Substitutions in a minibinder against a RelE/ParE family toxin

The target is a bacterial type II toxin-antitoxin system toxin of the RelE/ParE family.

Target sequence: MTYRVEVSRSAARAFERAPKADRLRLERAVDALSKNPRPPGKLVKAIQGSKDAFLRMRVGNCRLTYEVDDTNRMVLILGIIHRKDLEEWLRQRH

Starting binder sequence: SDEDMKQLFQFFKAMGFNGFKSPEDLKELMKKFLKETKGLSPEEREKFLEENPDYYEIFQFFDSKEDVEEILQ

The two are predicted to dock like this:
Amino acid sequence: MTYRVEVSRSAARAFERAPKADRLRLERAVDALSKNPRPPGKLVKAIQGSKDAFLRMRVGNCRLTYEVDDTNRMVLILGIIHRKDLEEWLRQRH
Amino acid sequence: SDEDMKQLFQFFKAMGFNGFKSPEDLKELMKKFLKETKGLSPEEREKFLEENPDYYEIFQFFDSKEDVEEILQ
Repeated sequence: MTYRVEVSRSAARAFERAPKADRLRLERAVDALSKNPRPPGKLVKAIQGSKDAFLRMRVGNCRLTYEVDDTNRMVLILGIIHRKDLEEWLRQRH
Repeated sequence: SDEDMKQLFQFFKAMGFNGFKSPEDLKELMKKFLKETKGLSPEEREKFLEENPDYYEIFQFFDSKEDVEEILQ
């Protein structure tokens, strides 16, 4: 069963700026998440925010952050962040 | 667990990785990676992955050796 994918405005901008090789890997990761948004093996980890919990997946030097809405069968892609920038990204969302 | 390994295998196939034919092949690759990276610091492991594209294809998605060790349990 495949989840619908929606992409935030900021994630879309980050995706457009990424090198082509990174874009391909991110696209494939998003497609795999649409088919299984909670894969095993610590591939995805929960990140606690002040208001919301997010999931994140490592893709090379980037982090793909997202939420899952099981009721609407939707994955919302929140951010595509270089590993060095993740803590600042989390602060900006609080 | 064997079920976790099957699900991981399917997730990697959904991402387009077709370099292993079974969950058992993936399990053996993960064991080999842990053996070859034994004793490396996190920084040394990142350099090892940069130098070994076949390992990078899979292990770019794991934060640490402990995460890899856990799925093999």

Every structure and every effect on binding described here is predicted by computation, not measured.

What does I71M do to the starting design? Computed binding is essentially unchanged. In the binder's fifth helix, isoleucine and methionine both rest against G41 in a target loop, so a flexible hydrophobic chain simply takes over from a branched one. The binder's E70 loses touch with target K42 at no apparent cost. The starting design remains the running best.

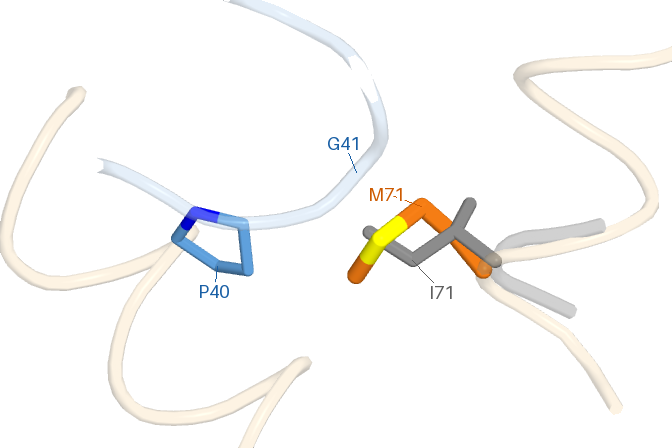
I71M beside target residues P40 and G41, with the old side chain in gray, the new one in orange and the target's residues in blue. Each close-up shows one of several predicted models, with close polar atoms joined by dashes; the text goes by what most predictions agree on, which may be fewer bonds.

How does the pair F20M/F33Y fare? Predicted affinity increases, and this variant becomes the running best. Position 20 lies in a binder loop and position 33 in the second helix, and neither touches the target consistently before or after. E70 again lets go of target K42. The contacts do not explain the gain. An effect on the binder's own fold is possible, but neither substitution can be credited separately.

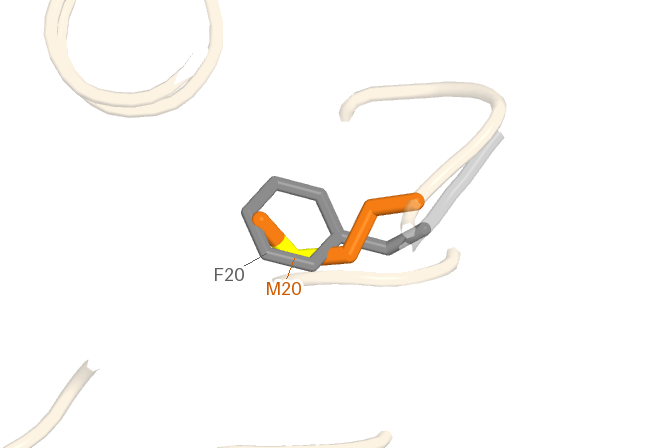
F20M, with no target residue near enough to be drawn.

What follows from F11I, in the binder's first helix? Computed binding goes down, so F11 stays. Its ring spans a mostly hydrophobic target patch formed by A32, L33, N36, P39, L43 and M57. Isoleucine reaches only P39 and L43, and the binder's A14 also parts from target A32. The shorter, branched side chain is still hydrophobic, but it probably cannot cover this broad surface.

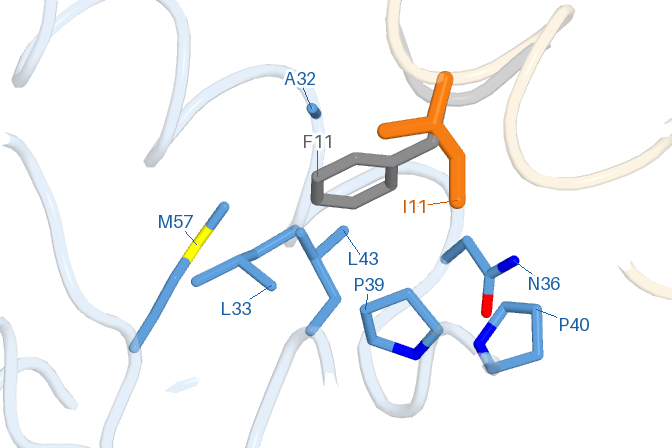
F11I with target residues A32, L33, N36, P39, P40, L43 and M57.

What happens with D4W/R45E? Predicted affinity decreases sharply, and neither substitution is kept. In the first helix, D4 lies against target P40, while tryptophan touches both P40 and G41. In the third helix, R45 sits near the like-charged target R58, but the glutamate replacing it finds no lasting partner. Adding contact and removing a repulsion both sound helpful, yet the binder now adopts a different pose. Either substitution, or both, could be responsible.

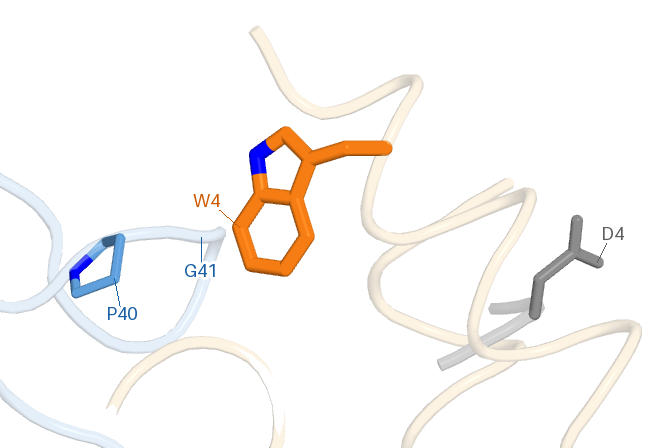
D4W near target residues P40 and G41, with the old binder laid onto the new pose.

Does Y56N matter? It is computed to be about neutral, leaving the running best as it is. Y56, in the binder's fourth helix, only grazes target R25, G60 and N61, and the smaller asparagine makes no consistent contact. The ring appears to contribute little from this spot at the edge of the interface.

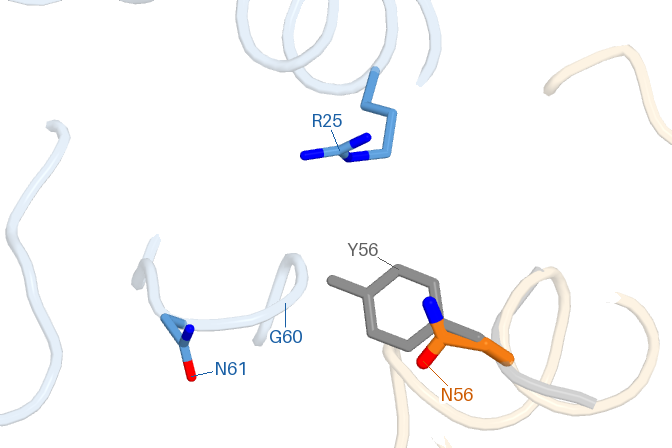
Y56N with target residues R25, G60 and N61.

What comes of lengthening an acidic side chain with D63E? Computed binding holds about level, and D63 is retained. From a binder loop, the aspartate forms salt bridges with target K45 and R56. Glutamate keeps the R56 bridge, exchanges K45 for target R63, and lies against R58 and R63. This part of the target seems to offer enough positive charge for an acid of either length to find partners.

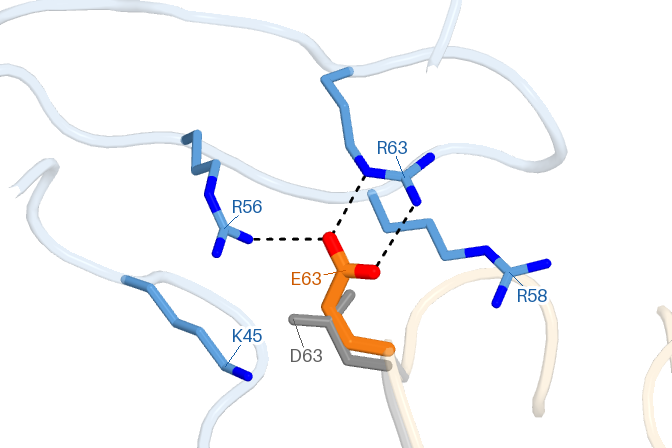
D63E among target residues K45, R56, R58 and R63.

And the same exchange in the first helix, D4E? Predicted affinity hardly moves, so the running best stands. Both acids lie against target P40 and neither forms a salt bridge with the target. The extra methylene apparently has nothing more to reach.

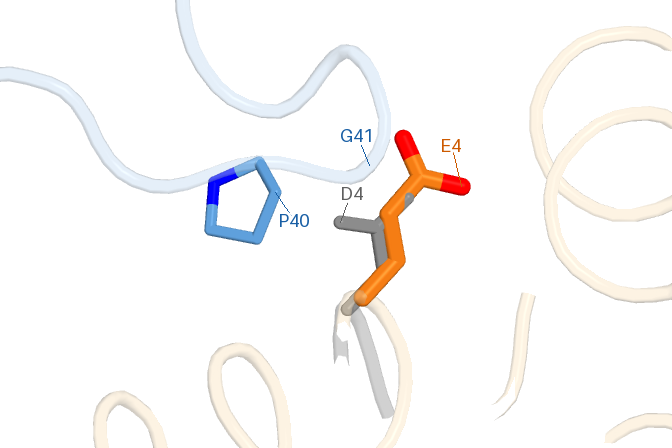
D4E next to target residues P40 and G41.

What is the effect of Y56D/D67E? The pair is computed to be unfavorable and is dropped. Aspartate at binder position 56 gives up the tyrosine's light touch on the target. In the fifth helix, E67 preserves both the contact with target K42 and the salt bridge to K45 that D67 makes. Since Y56N was tolerated, losing the ring is an unlikely explanation alone. The new charge at 56 or the longer chain at 67 may be the cost, but the contacts do not settle it.

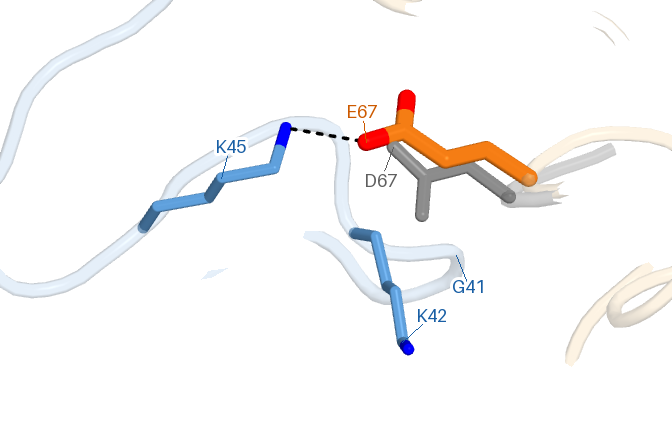
D67E, from the Y56D/D67E variant, with target residues G41, K42 and K45.

How does the binder respond to F62Y? Computed binding stays much the same, and F62 remains. This loop residue rests on target L43 and hydrogen bonds through its backbone to R58. Tyrosine does both and also touches K42, while the binder's F61 gains contact with L43. The ring common to both residues probably does the useful work, with the hydroxyl merely accommodated.

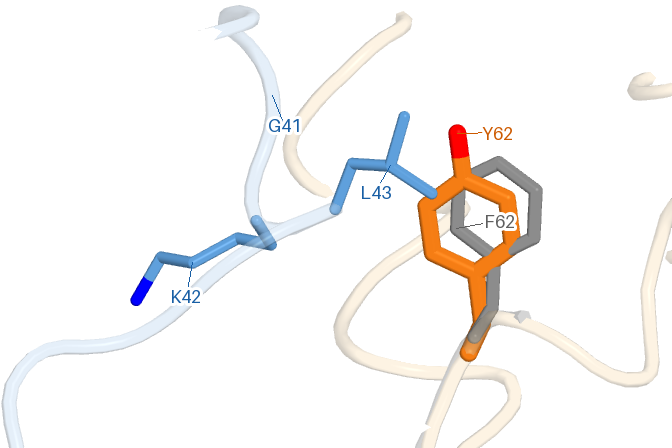
F62Y with target residues G41, K42 and L43.

What does D67H bring? It is computed to be strongly unfavorable and is not carried forward. Histidine still touches target K42 and adds hydrogen bonds to the backbone of G41 and K42, but the salt bridge to K45 disappears. Elsewhere, the binder's Y56 settles against target R25, while M15 and F61 both lose target M57. The new hydrogen bonds seem a poor trade for a charge pair and some hydrophobic packing.

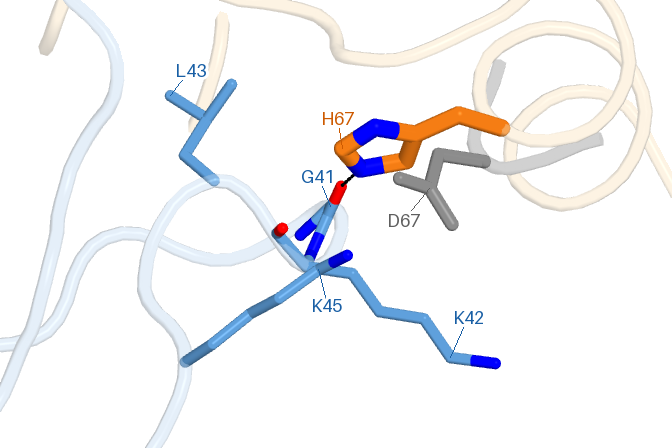
D67H with target residues G41, K42, L43 and K45.

What about the two aromatic replacements in F11I/F62I? Computed binding goes down steeply, so the running best keeps both rings. I11 again reaches only target P39 and L43, and I62 keeps the backbone hydrogen bond to R58 but loses L43. The binder's M15 moves from target A29 and M57 to A32, which A14 leaves. New contacts from binder D63 to target R63 and from E70 to K42 do not compensate. The drop exceeds that for F11I alone, suggesting that isoleucine at 62 adds a cost of its own.

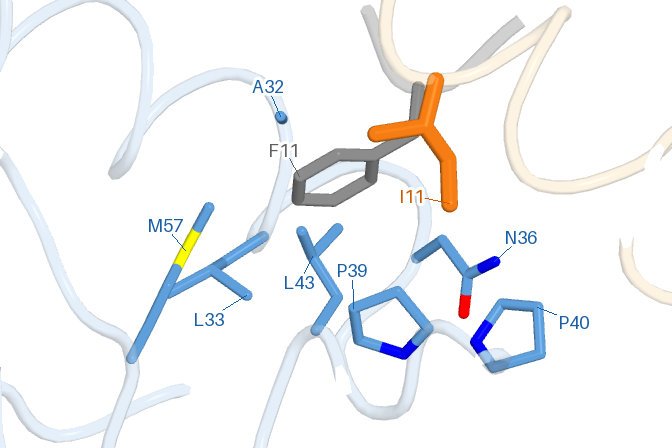
F11I, from the F11I/F62I variant, with target residues A32, L33, N36, P39, P40, L43 and M57.

With several target arginines nearby, how does F62E perform? Predicted affinity decreases greatly, and the variant is set aside. F62 covers target L43 and bonds through its backbone to R58, but with glutamate the binder cannot be placed reliably, so no new contacts can be described. A plausible reading is that this position needs a hydrophobic surface, for which an opposite charge is no substitute.

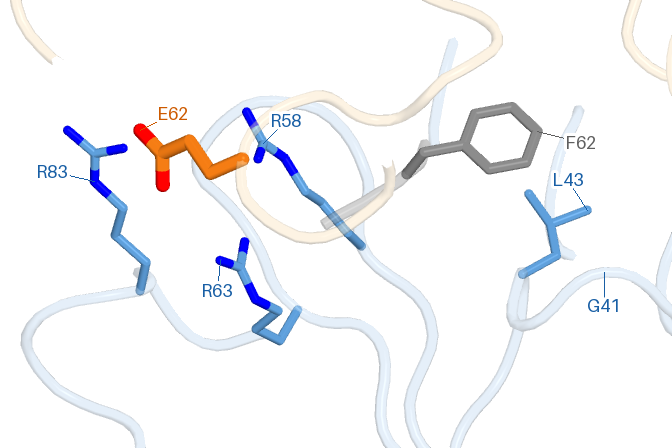
F62E laid onto the earlier design's pose, with target residues G41, L43, R58, R63 and R83.

Does the neighboring substitution F61Y change anything? Computed binding is about the same, and the running best is unaltered. From the fourth helix, either ring lies across M57 and V59 on a target strand. The hydrophobic contact survives, and the hydroxyl gains no hydrogen bond to the target.

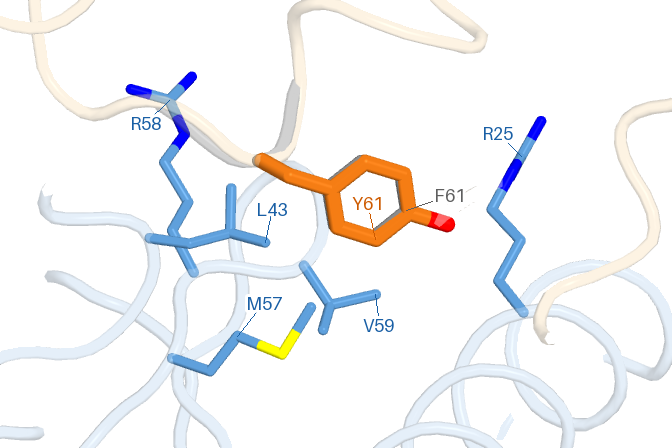
F61Y with target residues R25, L43, M57, R58 and V59.

What results from trimming a side chain with I71A? Computed binding goes up, and A71 joins M20 and Y33 in the running best. Alanine touches target G41 just as isoleucine does, so no new contact accounts for the gain. Methionine made no difference here, which suggests that bulk is unnecessary. A small side chain may sit more easily against the glycine loop, and alanine also suits a helix well.

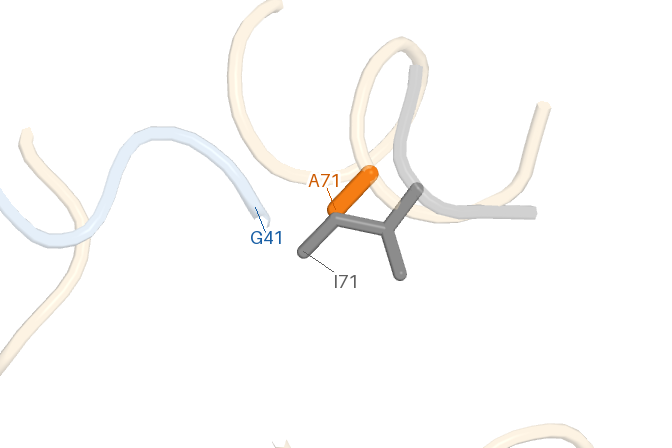
I71A beside target residue G41.

Where does Q60H lead? It is computed to be favorable, and the running best now carries H60 as well. In the binder's fourth helix, Q60 hydrogen bonds through its backbone to target R58 and G60, with its side chain also bonding to the G60 backbone. Histidine gives up the backbone-to-backbone bond with G60, keeps the others, and lays its ring against V59 and G60. The binder's E57 gains a salt bridge to target R25, while F62 loses its backbone bond to R58. The added packing and charge pair probably outweigh the losses.

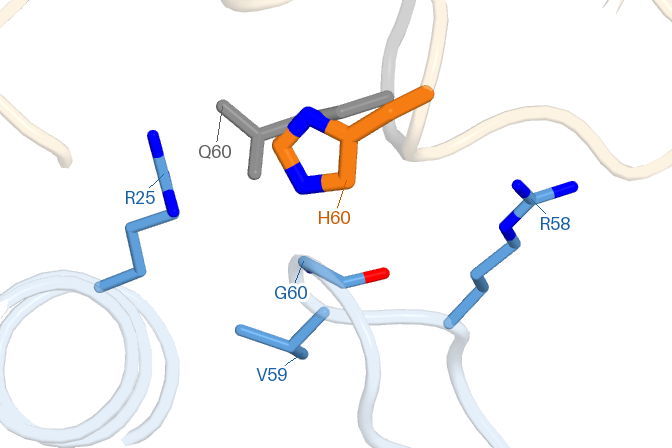
Q60H with target residues R25, R58, V59 and G60.

What does F62L do in this setting? Predicted affinity decreases, and the phenylalanine stays. Leucine maintains the contact with target L43 and adds K42, while the binder's F11 picks up target N36 and F61 picks up L43. These contacts give no clear reason for the decline. Taken with the tyrosine, isoleucine and glutamate variants, it suggests that position 62 needs the size or flatness of an aromatic ring.

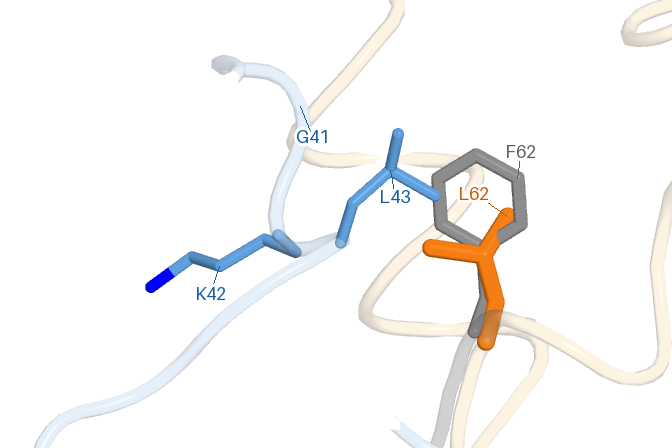
F62L with target residues G41, K42 and L43.

How does leucine fare in the first helix, as F11L? The substitution is computed to be unfavorable and is not adopted. L11 holds target A32 and P39 but loses L33, L43 and M57. The binder's M15 replaces A14 against target A32, and F61 reaches L43, without making up the difference. Leucine and isoleucine each cover only part of the patch, pointing to the ring's breadth as the likely advantage.

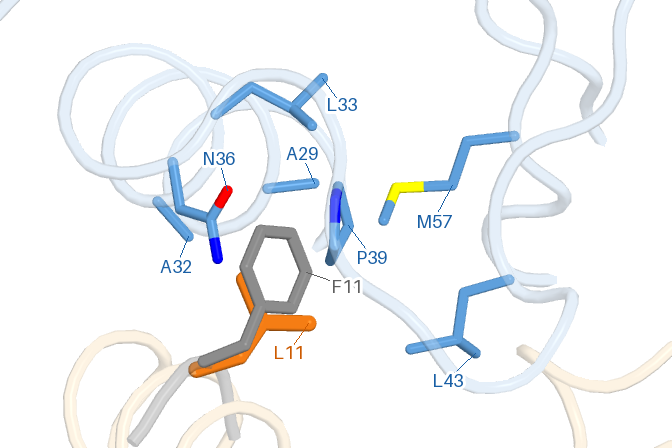
F11L with target residues A29, A32, L33, N36, P39, L43 and M57.

The best design overall carries F20M/F33Y/Q60H/I71A. Its computed binding is far above that of the starting design, and its interface is predicted with confidence.

Final binder sequence: SDEDMKQLFQFFKAMGFNGMKSPEDLKELMKKYLKETKGLSPEEREKFLEENPDYYEIFHFFDSKEDVEEALQ

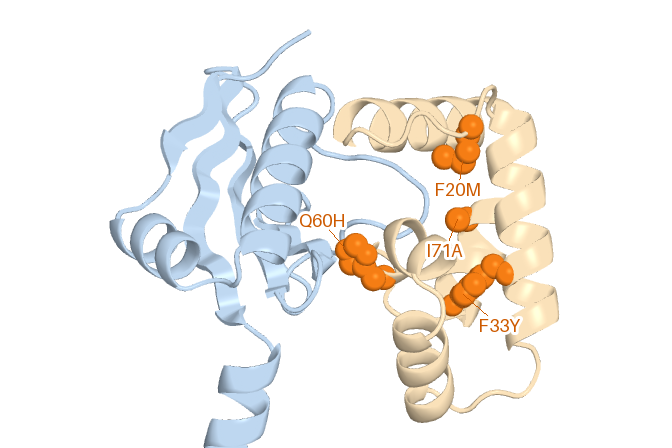
The final complex, with the target in pale blue, the binder in pale orange and the side chains that differ from the start as orange spheres.

The predictions favor a binder with aromatic rings over the target's hydrophobic surface. Binder F11 spans target A32, L33, P39, L43 and M57, F62 covers L43, and F61 covers M57 and V59, with L8, F12 and M15 supplying further packing. Tyrosine is tolerated at 61 and 62. Histidine is favored at 60, where it can both pack and hydrogen bond around target V59 and G60, and alanine at 71, facing G41.

Around this center, the predicted interface pairs binder acids with the target's basic residues: D63 with K45 and R56, D67 with K45, E46 with R58 and R83, E57 with R25, and E70 with K42. Either acid serves at 63, whereas aspartate is the best-supported choice at 67. M20 and Y33 are favored as a pair despite lying away from the target. The predictions argue against aliphatic replacements at 11 or 62, glutamate at 62, histidine at 67, and the combinations D4W/R45E and Y56D/D67E.